# Mutating a minibinder against ribosomal protein bL9

The target is large ribosomal subunit protein bL9 from Candidatus Vogelbacteria.

Target sequence: MKVILLKNVPRVGERYEIKEVAPGYARNILFRQNLALPVTPENLKKAKTWQAGRERERAGGEELAETAAKKLTGYTLPMLAKASAEGHLFAGLDKNEVVSALTKETGIKLTAEALALAKPIKSLGLHQLSARLTGGREVQFQILVSPEK

Starting binder: MSVEEFFERLSKIFGEEEVDEARRLLEKQGPGYAAVYVQLAEEIEEVDREQARQLIEAFIEGLRRALEQQ

Structure prediction before any mutation:
Amino acid sequence: MKVILLKNVPRVGERYEIKEVAPGYARNILFRQNLALPVTPENLKKAKTWQAGRERERAGGEELAETAAKKLTGYTLPMLAKASAEGHLFAGLDKNEVVSALTKETGIKLTAEALALAKPIKSLGLHQLSARLTGGREVQFQILVSPEK
Amino acid sequence: MSVEEFFERLSKIFGEEEVDEARRLLEKQGPGYAAVYVQLAEEIEEVDREQARQLIEAFIEGLRRALEQQ
């Protein structure tokens, strides 16, 4: 019998898929545990609505990540830091300071873990960085660290 | 590299008014900016024109902000 899955069911299918299963399995497991619905005209209409909603959420998330990637690729983030006359920062810039400045300048919100920075930045000038965005996309951008008065 | 050589390179990318603004802003800064503009001058020769323009805009923005923090 055909059923509409309400959740991901291992070895059967994914949420909102229509799958053929044994009638006893459907009645005794899937329906009892609210894991699926029988295929009826009414349930098919509901499933289409649910699938459309999920597809819009997924596409929206992918669109936001793509927009962030386009904005960050090749972007140069201006930052100020106190430094010696030789260009050595008195206090290094860590991931949290870079992420905060990026959000302030671009509105892009990253976790510190998304930023590939092994050690604090300790000198003025250009520094190449990369960030892992939602969906595993990786982008490269730069910061330009200028002396603060 | 001299500061004049830096501004000569900028003038190939920017108009005279923008270069003059950057010069006036930089004159108000201490010697630590040499560490920045020397690197920038080298980088703008190695990247395309659009990237070079963005690097210089970030530099100018840094200069403006440094003055606002007086």
């Amino acid at each position: 019998m055909k059923v509409i899955l309400l959740k991901n069911v291992p070895r059967v299918g994914e949420r909102y898929e229509i799958k053929e299963v044994a009638p006893g399995y459907a009645r005794n497991i899937l329906f009892r545990q609210n894991l699926a619905l029988p295929v009826t005209p009414e349930n098919l209409k509901k499933a289409k609505t649910w699938q459309a909603g999920r597809e819009r959420e997924r596409a929206g998330g992918e669109e936001l990540a793509e927009t962030a990637a386009k904005k960050l690729t090749g972007y140069t983030l201006p930052m100020l830091a106190k430094a010696s006359a030789e260009g050595h920062l008195f206090a290094g810039l860590d991931k949290n300071e870079v992420v905060s400045a990026l959000t302030k300048e671009t509105g892009i919100k990253l976790t510190a873990e998304a930023l590939a920075l092994a050690k604090p930045i300790k000198s003025l000038g250009l520094h190449q960085l990369s960030a892992r965005l939602t969906g595993g996309r990786e982008v490269q951008f730069q910061i330009l660290v200028s002396p603060e008065k | 590299m001299s500061v004049e050589e830096f501004f000569e390179r900028l003038s190939k990318i920017f108009g005279e008014e923008e270069v003059d603004e950057a010069r006036r802003l930089l004159e108000k800064q201490g010697p630590g900016y040499a560490a920045v503009y020397v690197q920038l001058a080298e980088e703008i020769e190695e990247v395309d024109r659009e990237q070079a323009r963005q690097l210089i805009e970030a530099f100018i923005e840094g200069l403006r902000r440094a003055l606002e923090q007086q």

Every structure here, and every verdict on binding, is computed rather than measured.

1. The first mutant combines Ala35→Leu, Ala58→Asp, Gly62→Ala and Arg65→Glu. In the starting binder, Ala35 rests on target Leu124, Ala58 on Thr76, Gly62 grazes Leu80, and Arg65 forms a salt bridge with Glu105. The set probably leaves the binder holding far less tightly, so the start remains the running best. No reliable pose emerges, though repulsion between the new Glu65 and target Glu105 is one suspect.

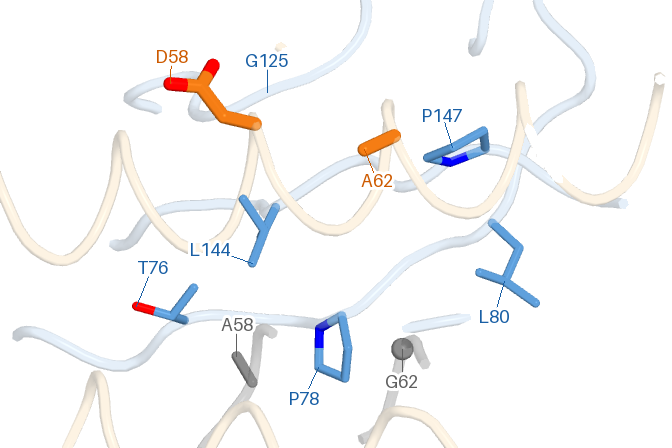
Ala58→Asp and Gly62→Ala overlaid on the earlier pose near target Thr76 and Leu80, with old side chains gray, new ones orange and target residues blue. Each close-up shows one of several predicted models, with close polar atoms joined by dashes; the text follows the consensus of the predictions, so the two can differ.

2. Glu61→Tyr replaces a residue that just brushes target Pro78. We'd expect this mutant to bind far more weakly than the running best, and it is dropped. It cannot be placed with confidence, and so slight an original contact does not explain the loss.

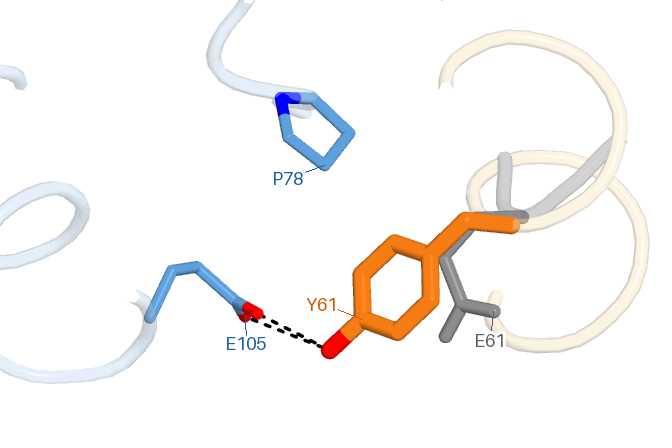
Glu61→Tyr beside target Pro78 and Glu105.

3. Gly62→Asn adds a side chain to helix 4 where the glycine hardly reaches target Leu80. Relative to the running best, it is predicted to strengthen the association, and it is carried forward. Asn62 lies against target Pro78, Leu80 and Ser146, hydrogen bonding to Ser146 and the backbone of Met79 and Leu144. Binder Tyr33 also gains a hydrogen bond to target Pro147's backbone, and binder Val36 reaches Ser146. The amide, both donor and acceptor, likely fills a gap while satisfying polar groups on the target's strands.

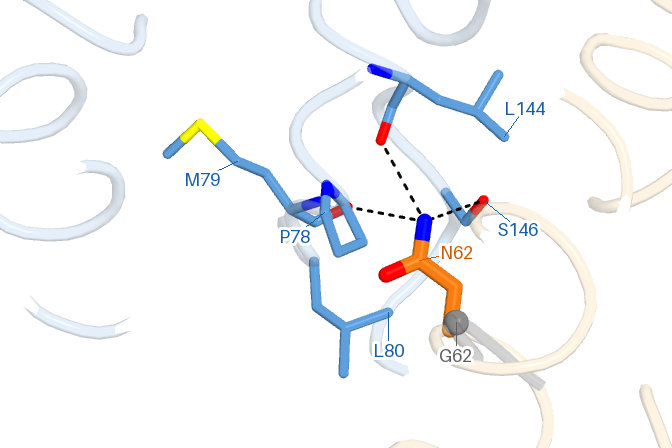
Gly62→Asn among target Pro78, Met79, Leu80, Leu144 and Ser146.

4. Next come Asp20→Glu, Gln29→Ala, Tyr33→Phe and Ala35→Ile. The first two, in helix 2, have no steady target contact; in helix 3, Tyr33 touches target Ser146 and Pro147, and Ala35 touches Leu124. In silico this looks like an upgrade, and all four are kept. Phe33 retains the packing without the hydrogen bond, and Ile35 spans target Glu86 and Leu124. Binder Gln51 settles onto target Gly74, while binder Val36 leaves Leu124. Isoleucine's larger surface may help, but its contribution is not isolated.

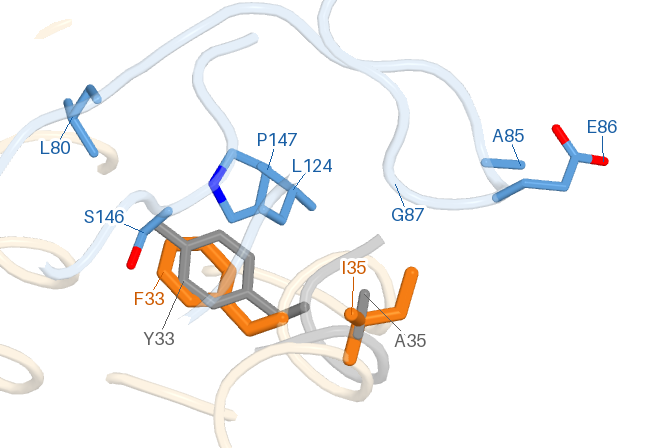
Tyr33→Phe and Ala35→Ile with target Glu86, Leu124, Ser146 and Pro147.

5. Ile35→Val, Leu40→Phe, Glu43→Val and Arg65→Tyr alter the contacts with target Glu86 and Leu124, Leu144, Leu126, and Glu105, respectively. Together they probably leave binding much looser, and they are discarded. Without a dependable pose, the missing salt bridge and crowding by Phe40 are only guesses at the cause.

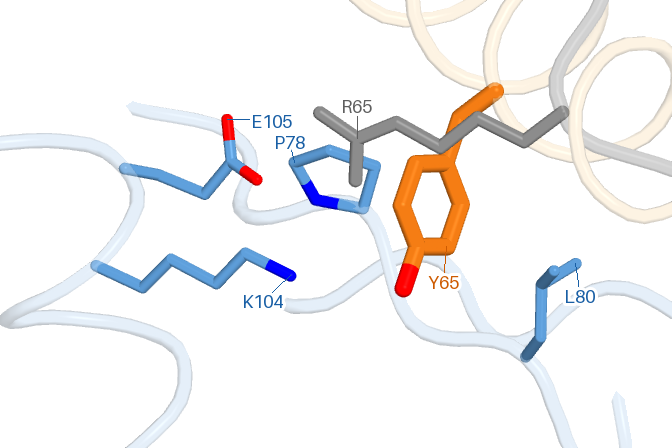
Arg65→Tyr near target Pro78, Leu80, Lys104 and Glu105.

6. Gln69→Arg changes a residue at the end of helix 4 that leans on target Glu148. We'd expect binding on par with the running best's, so Gln69 stays. The arginine forms a salt bridge with Glu148 and reaches target Leu80, but binder Gln70 loses target Lys149. The ion pair may only just repay the cost of shedding water and ordering a long side chain.

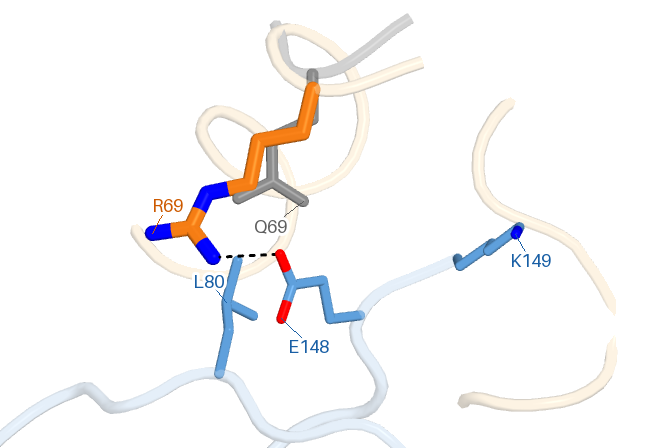
Gln69→Arg with target Leu80, Glu148 and Lys149.

7. This mutant carries Phe33→Trp, Gln51→Glu, Asn62→Leu and Gln69→Asn. Besides Asn62's network, these affect packing on target Ser146, Pro147 and Glu148, and Gln51's hydrogen bond to the target backbone at Gly74. Relative to the running best, the modelled association weakens, and nothing is kept. Trp33 adds target Leu80, Glu51 switches to target Gln142, and Asn69 leaves Glu148. Leu62 fills the asparagine's site without its hydrogen bonds, hinting that bulk alone is insufficient.

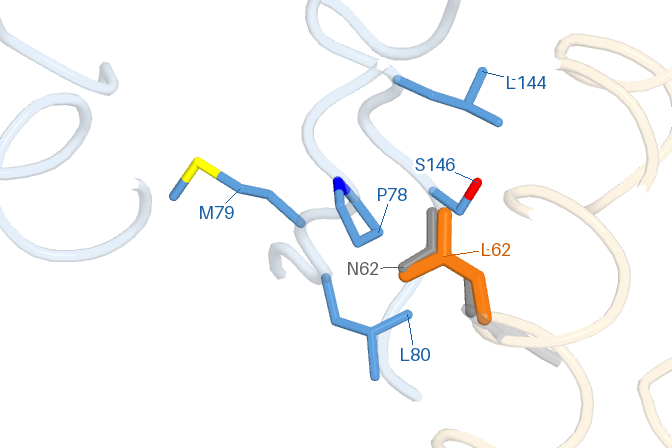
Asn62→Leu among target Pro78, Met79, Leu80, Leu144 and Ser146.

8. Gln51→Ala, Gln54→Asn, Ile56→Val and Asn62→Gly all shorten helix 4 side chains. Gln51 holds target Gly74, Gln54 touches Tyr75 and hydrogen bonds to Thr76, and Asn62 bridges the target's strands; Ile56 has no steady partner. Computationally this looks like a major downgrade, and it is set aside. Ala51 loses contact, Asn54 bonds to target Gly74's backbone instead, and Gly62 only skims its site. Undoing the helpful asparagine likely accounts for part of the loss.

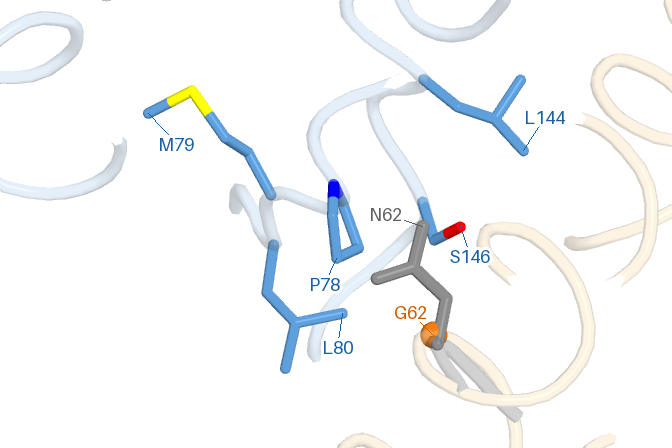
Asn62→Gly with target Pro78, Met79, Leu80, Leu144 and Ser146.

9. Ile35→Met, Val36→Ile and Gln39→Tyr accompany Asn62→Val. On the target, Ile35 covers Glu86 and Leu124, Val36 shares Leu144 and Ser146 with Asn62, and Gln39 hydrogen bonds to Leu126's backbone. The mutant probably binds far less tightly and is dropped. Its pose is uncertain, but removing amides that recognize the target backbone is a plausible cause.

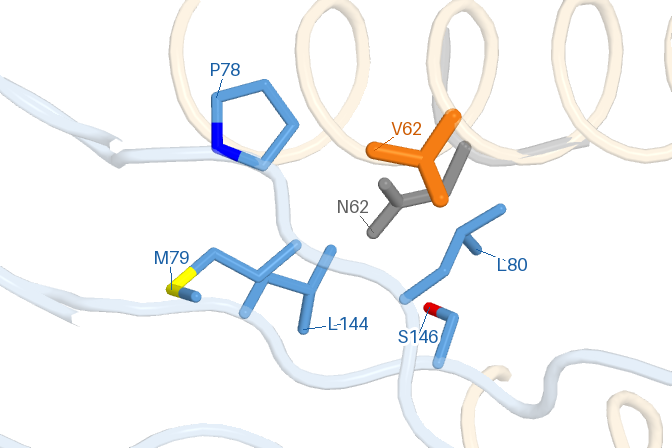
Asn62→Val overlaid on the earlier pose near target Met79, Leu144 and Ser146.

10. Asn62→Val now comes with Phe33→Trp, Glu43→Gln and Leu55→Ile. Phe33 sits on target Ser146 and Pro147, Glu43 on Leu126, and Leu55 on Thr76 and Leu126. We'd expect much weaker binding than the running best's, which stands. Trp33 and Gln43 keep their partners, but Ile55 makes only glancing contact and Val62 packs without hydrogen bonds. The β-branched residues may fit poorly here, and valine cannot replace the amide's chemistry.

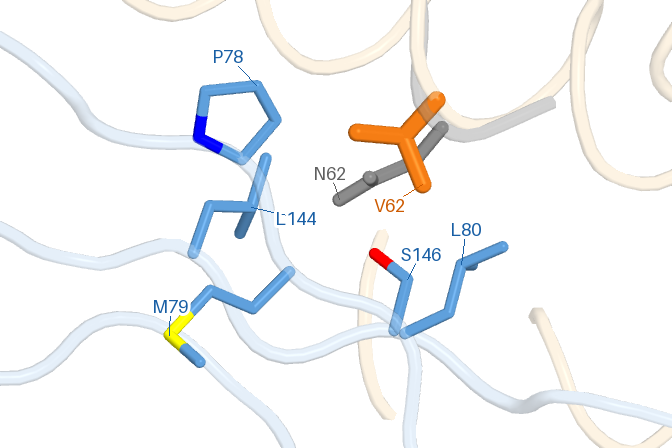
Asn62→Val among target Pro78, Met79, Leu80, Leu144 and Ser146.

11. Gly32→Pro changes a helix 3 residue that grazes target Leu124 and Pro147. Relative to the running best, the predicted association is about unchanged, so glycine stays. Pro32 rests on Pro147, while binder Gln51 loses its packing on target Gly74, perhaps an even trade.

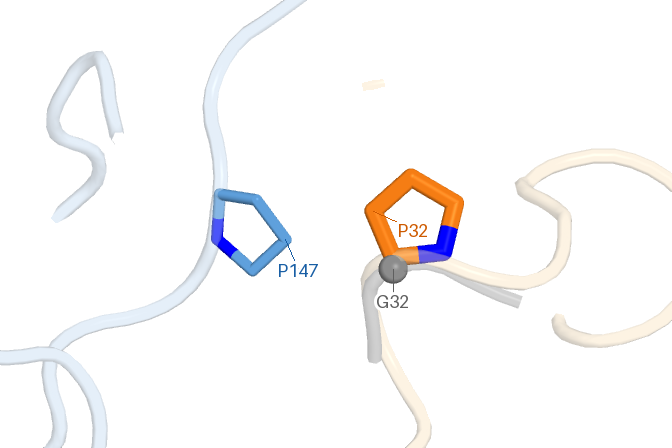
Gly32→Pro beside target Pro147.

12. Phe33→Val, Leu55→Phe, Asn62→Met and Arg65→Asn replace the ring on target Pro147, the leucine on Thr76 and Leu126, the strand-bridging amide and the partner of Glu105. In silico this looks like a steep downgrade, and it is discarded. No pose is trustworthy, though losing the hydrogen bonds and salt bridge together could well be costly.

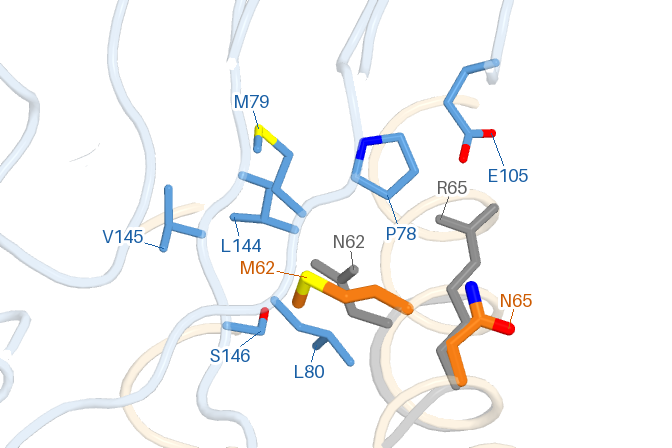
Asn62→Met and Arg65→Asn overlaid on the earlier pose near target Met79, Glu105, Leu144 and Ser146.

13. Leu40→Lys, Gln54→Ile, Glu61→Arg and Gln69→Gly change residues touching target Leu144, Tyr75 and Thr76, Pro78, and Glu148, respectively. They probably leave the binder far more loosely attached, and none is kept. There is no convincing pose to inspect, but lysine would bring charge to a hydrophobic contact, and isoleucine's side chain cannot hydrogen bond to Thr76.

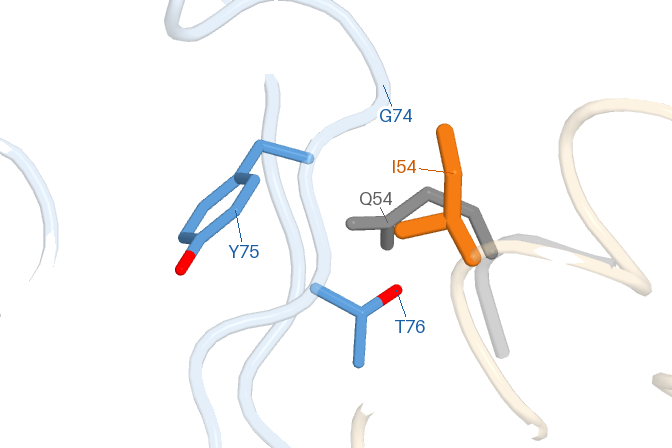
Gln54→Ile with target Gly74, Tyr75 and Thr76.

14. Here we have Phe33→Tyr, Gln39→Gly, Phe59→Tyr and Arg65→Lys. The old residues meet target Ser146 and Pro147, the Leu126 backbone, Leu144, and Glu105, in that order. We'd expect far weaker binding, so the running best stands. The pose is unresolved. Earlier designs accommodate Tyr33, so suspicion falls more on the others, such as helix-loosening Gly39 or a possibly buried hydroxyl at 59.

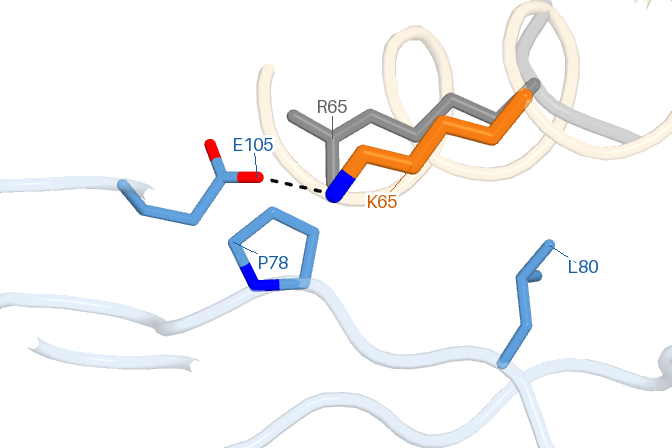
Arg65→Lys near target Pro78, Leu80 and Glu105.

15. Phe33→Ser, Leu40→Met, Ala58→Gly and Ala66→Val alter the packing on target Ser146 and Pro147, Leu144, Thr76, and Leu80, respectively. Relative to the running best, the computed association is much weaker, and the mutant is dropped. It has no reliable placement; the lost ring, a more flexible helix or crowding at 66 could each contribute.

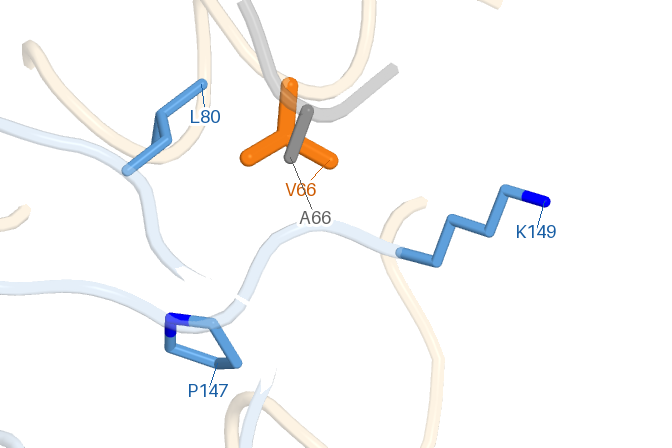
Ala66→Val near target Leu80, Pro147 and Lys149.

16. Val36→Ile, Glu43→His, Gln51→Glu and Gln70→Pro replace residues on target Leu144 and Ser146, Leu126, Gly74, and Lys149, respectively. In silico this looks like a downgrade, and it is not adopted. Ile36 adds target Leu124 and Pro147, and His43 and Glu51 hydrogen bond to target Gln142. However, binder Ile35 and Pro70 lose their contacts, and the bonds to the target backbone at Gly74 and Thr76 disappear, which may outweigh the gains.

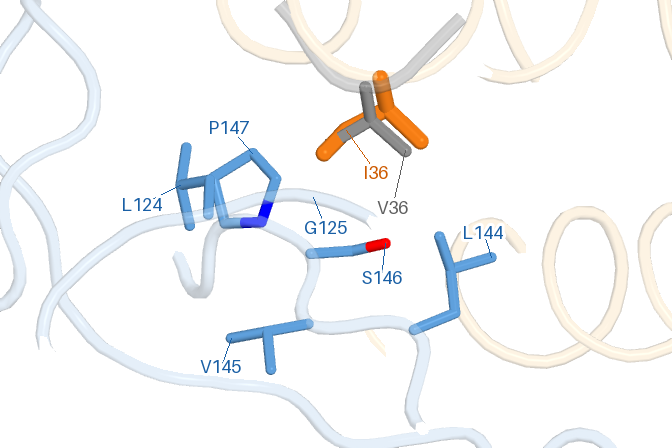
Val36→Ile among target Leu124, Leu144, Ser146 and Pro147.

The best design overall is mutant 4, predicted to bind far better than the start, with a confidently modelled interface. It carries Asp20→Glu, Gln29→Ala, Tyr33→Phe, Ala35→Ile and Gly62→Asn.

Final binder: MSVEEFFERLSKIFGEEEVEEARRLLEKAGPGFAIVYVQLAEEIEEVDREQARQLIEAFIENLRRALEQQ

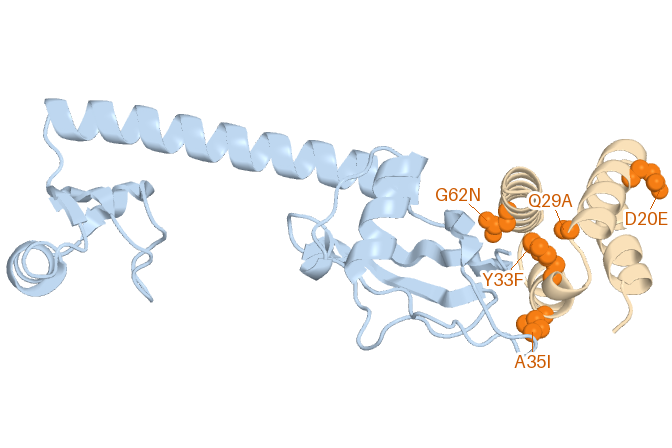
The final complex, with the target pale blue, the binder pale orange and side chains that differ from the start as orange spheres.

The predictions favor a binder whose helices 3 and 4 offer amides to the target's backbone, with hydrophobic packing alongside. The clearest preference is asparagine at 62, bonding to target Met79, Leu144 and Ser146, the only mutation to help on its own. The favored design also keeps glutamines at 39, 51 and 54 for the target backbone at Leu126, Gly74 and Thr76, and arginine at 65 for Glu105. Its packing comes from Phe33 on target Pro147, Ile35 on Leu124, Leu55 on Thr76 and Leu126, and Val36, Leu40 and Phe59 around Leu144, with small alanines at 58 and 66.

The predictions disfavor tyrosine at 61 and every mutant that replaces binder Asn62 or Arg65, although those replacements always come with other mutations. Extra contacts at the rim, from Pro32 or Arg69, bring no predicted gain, and new contacts appear to be a poor exchange for hydrogen bonds to the target's strands.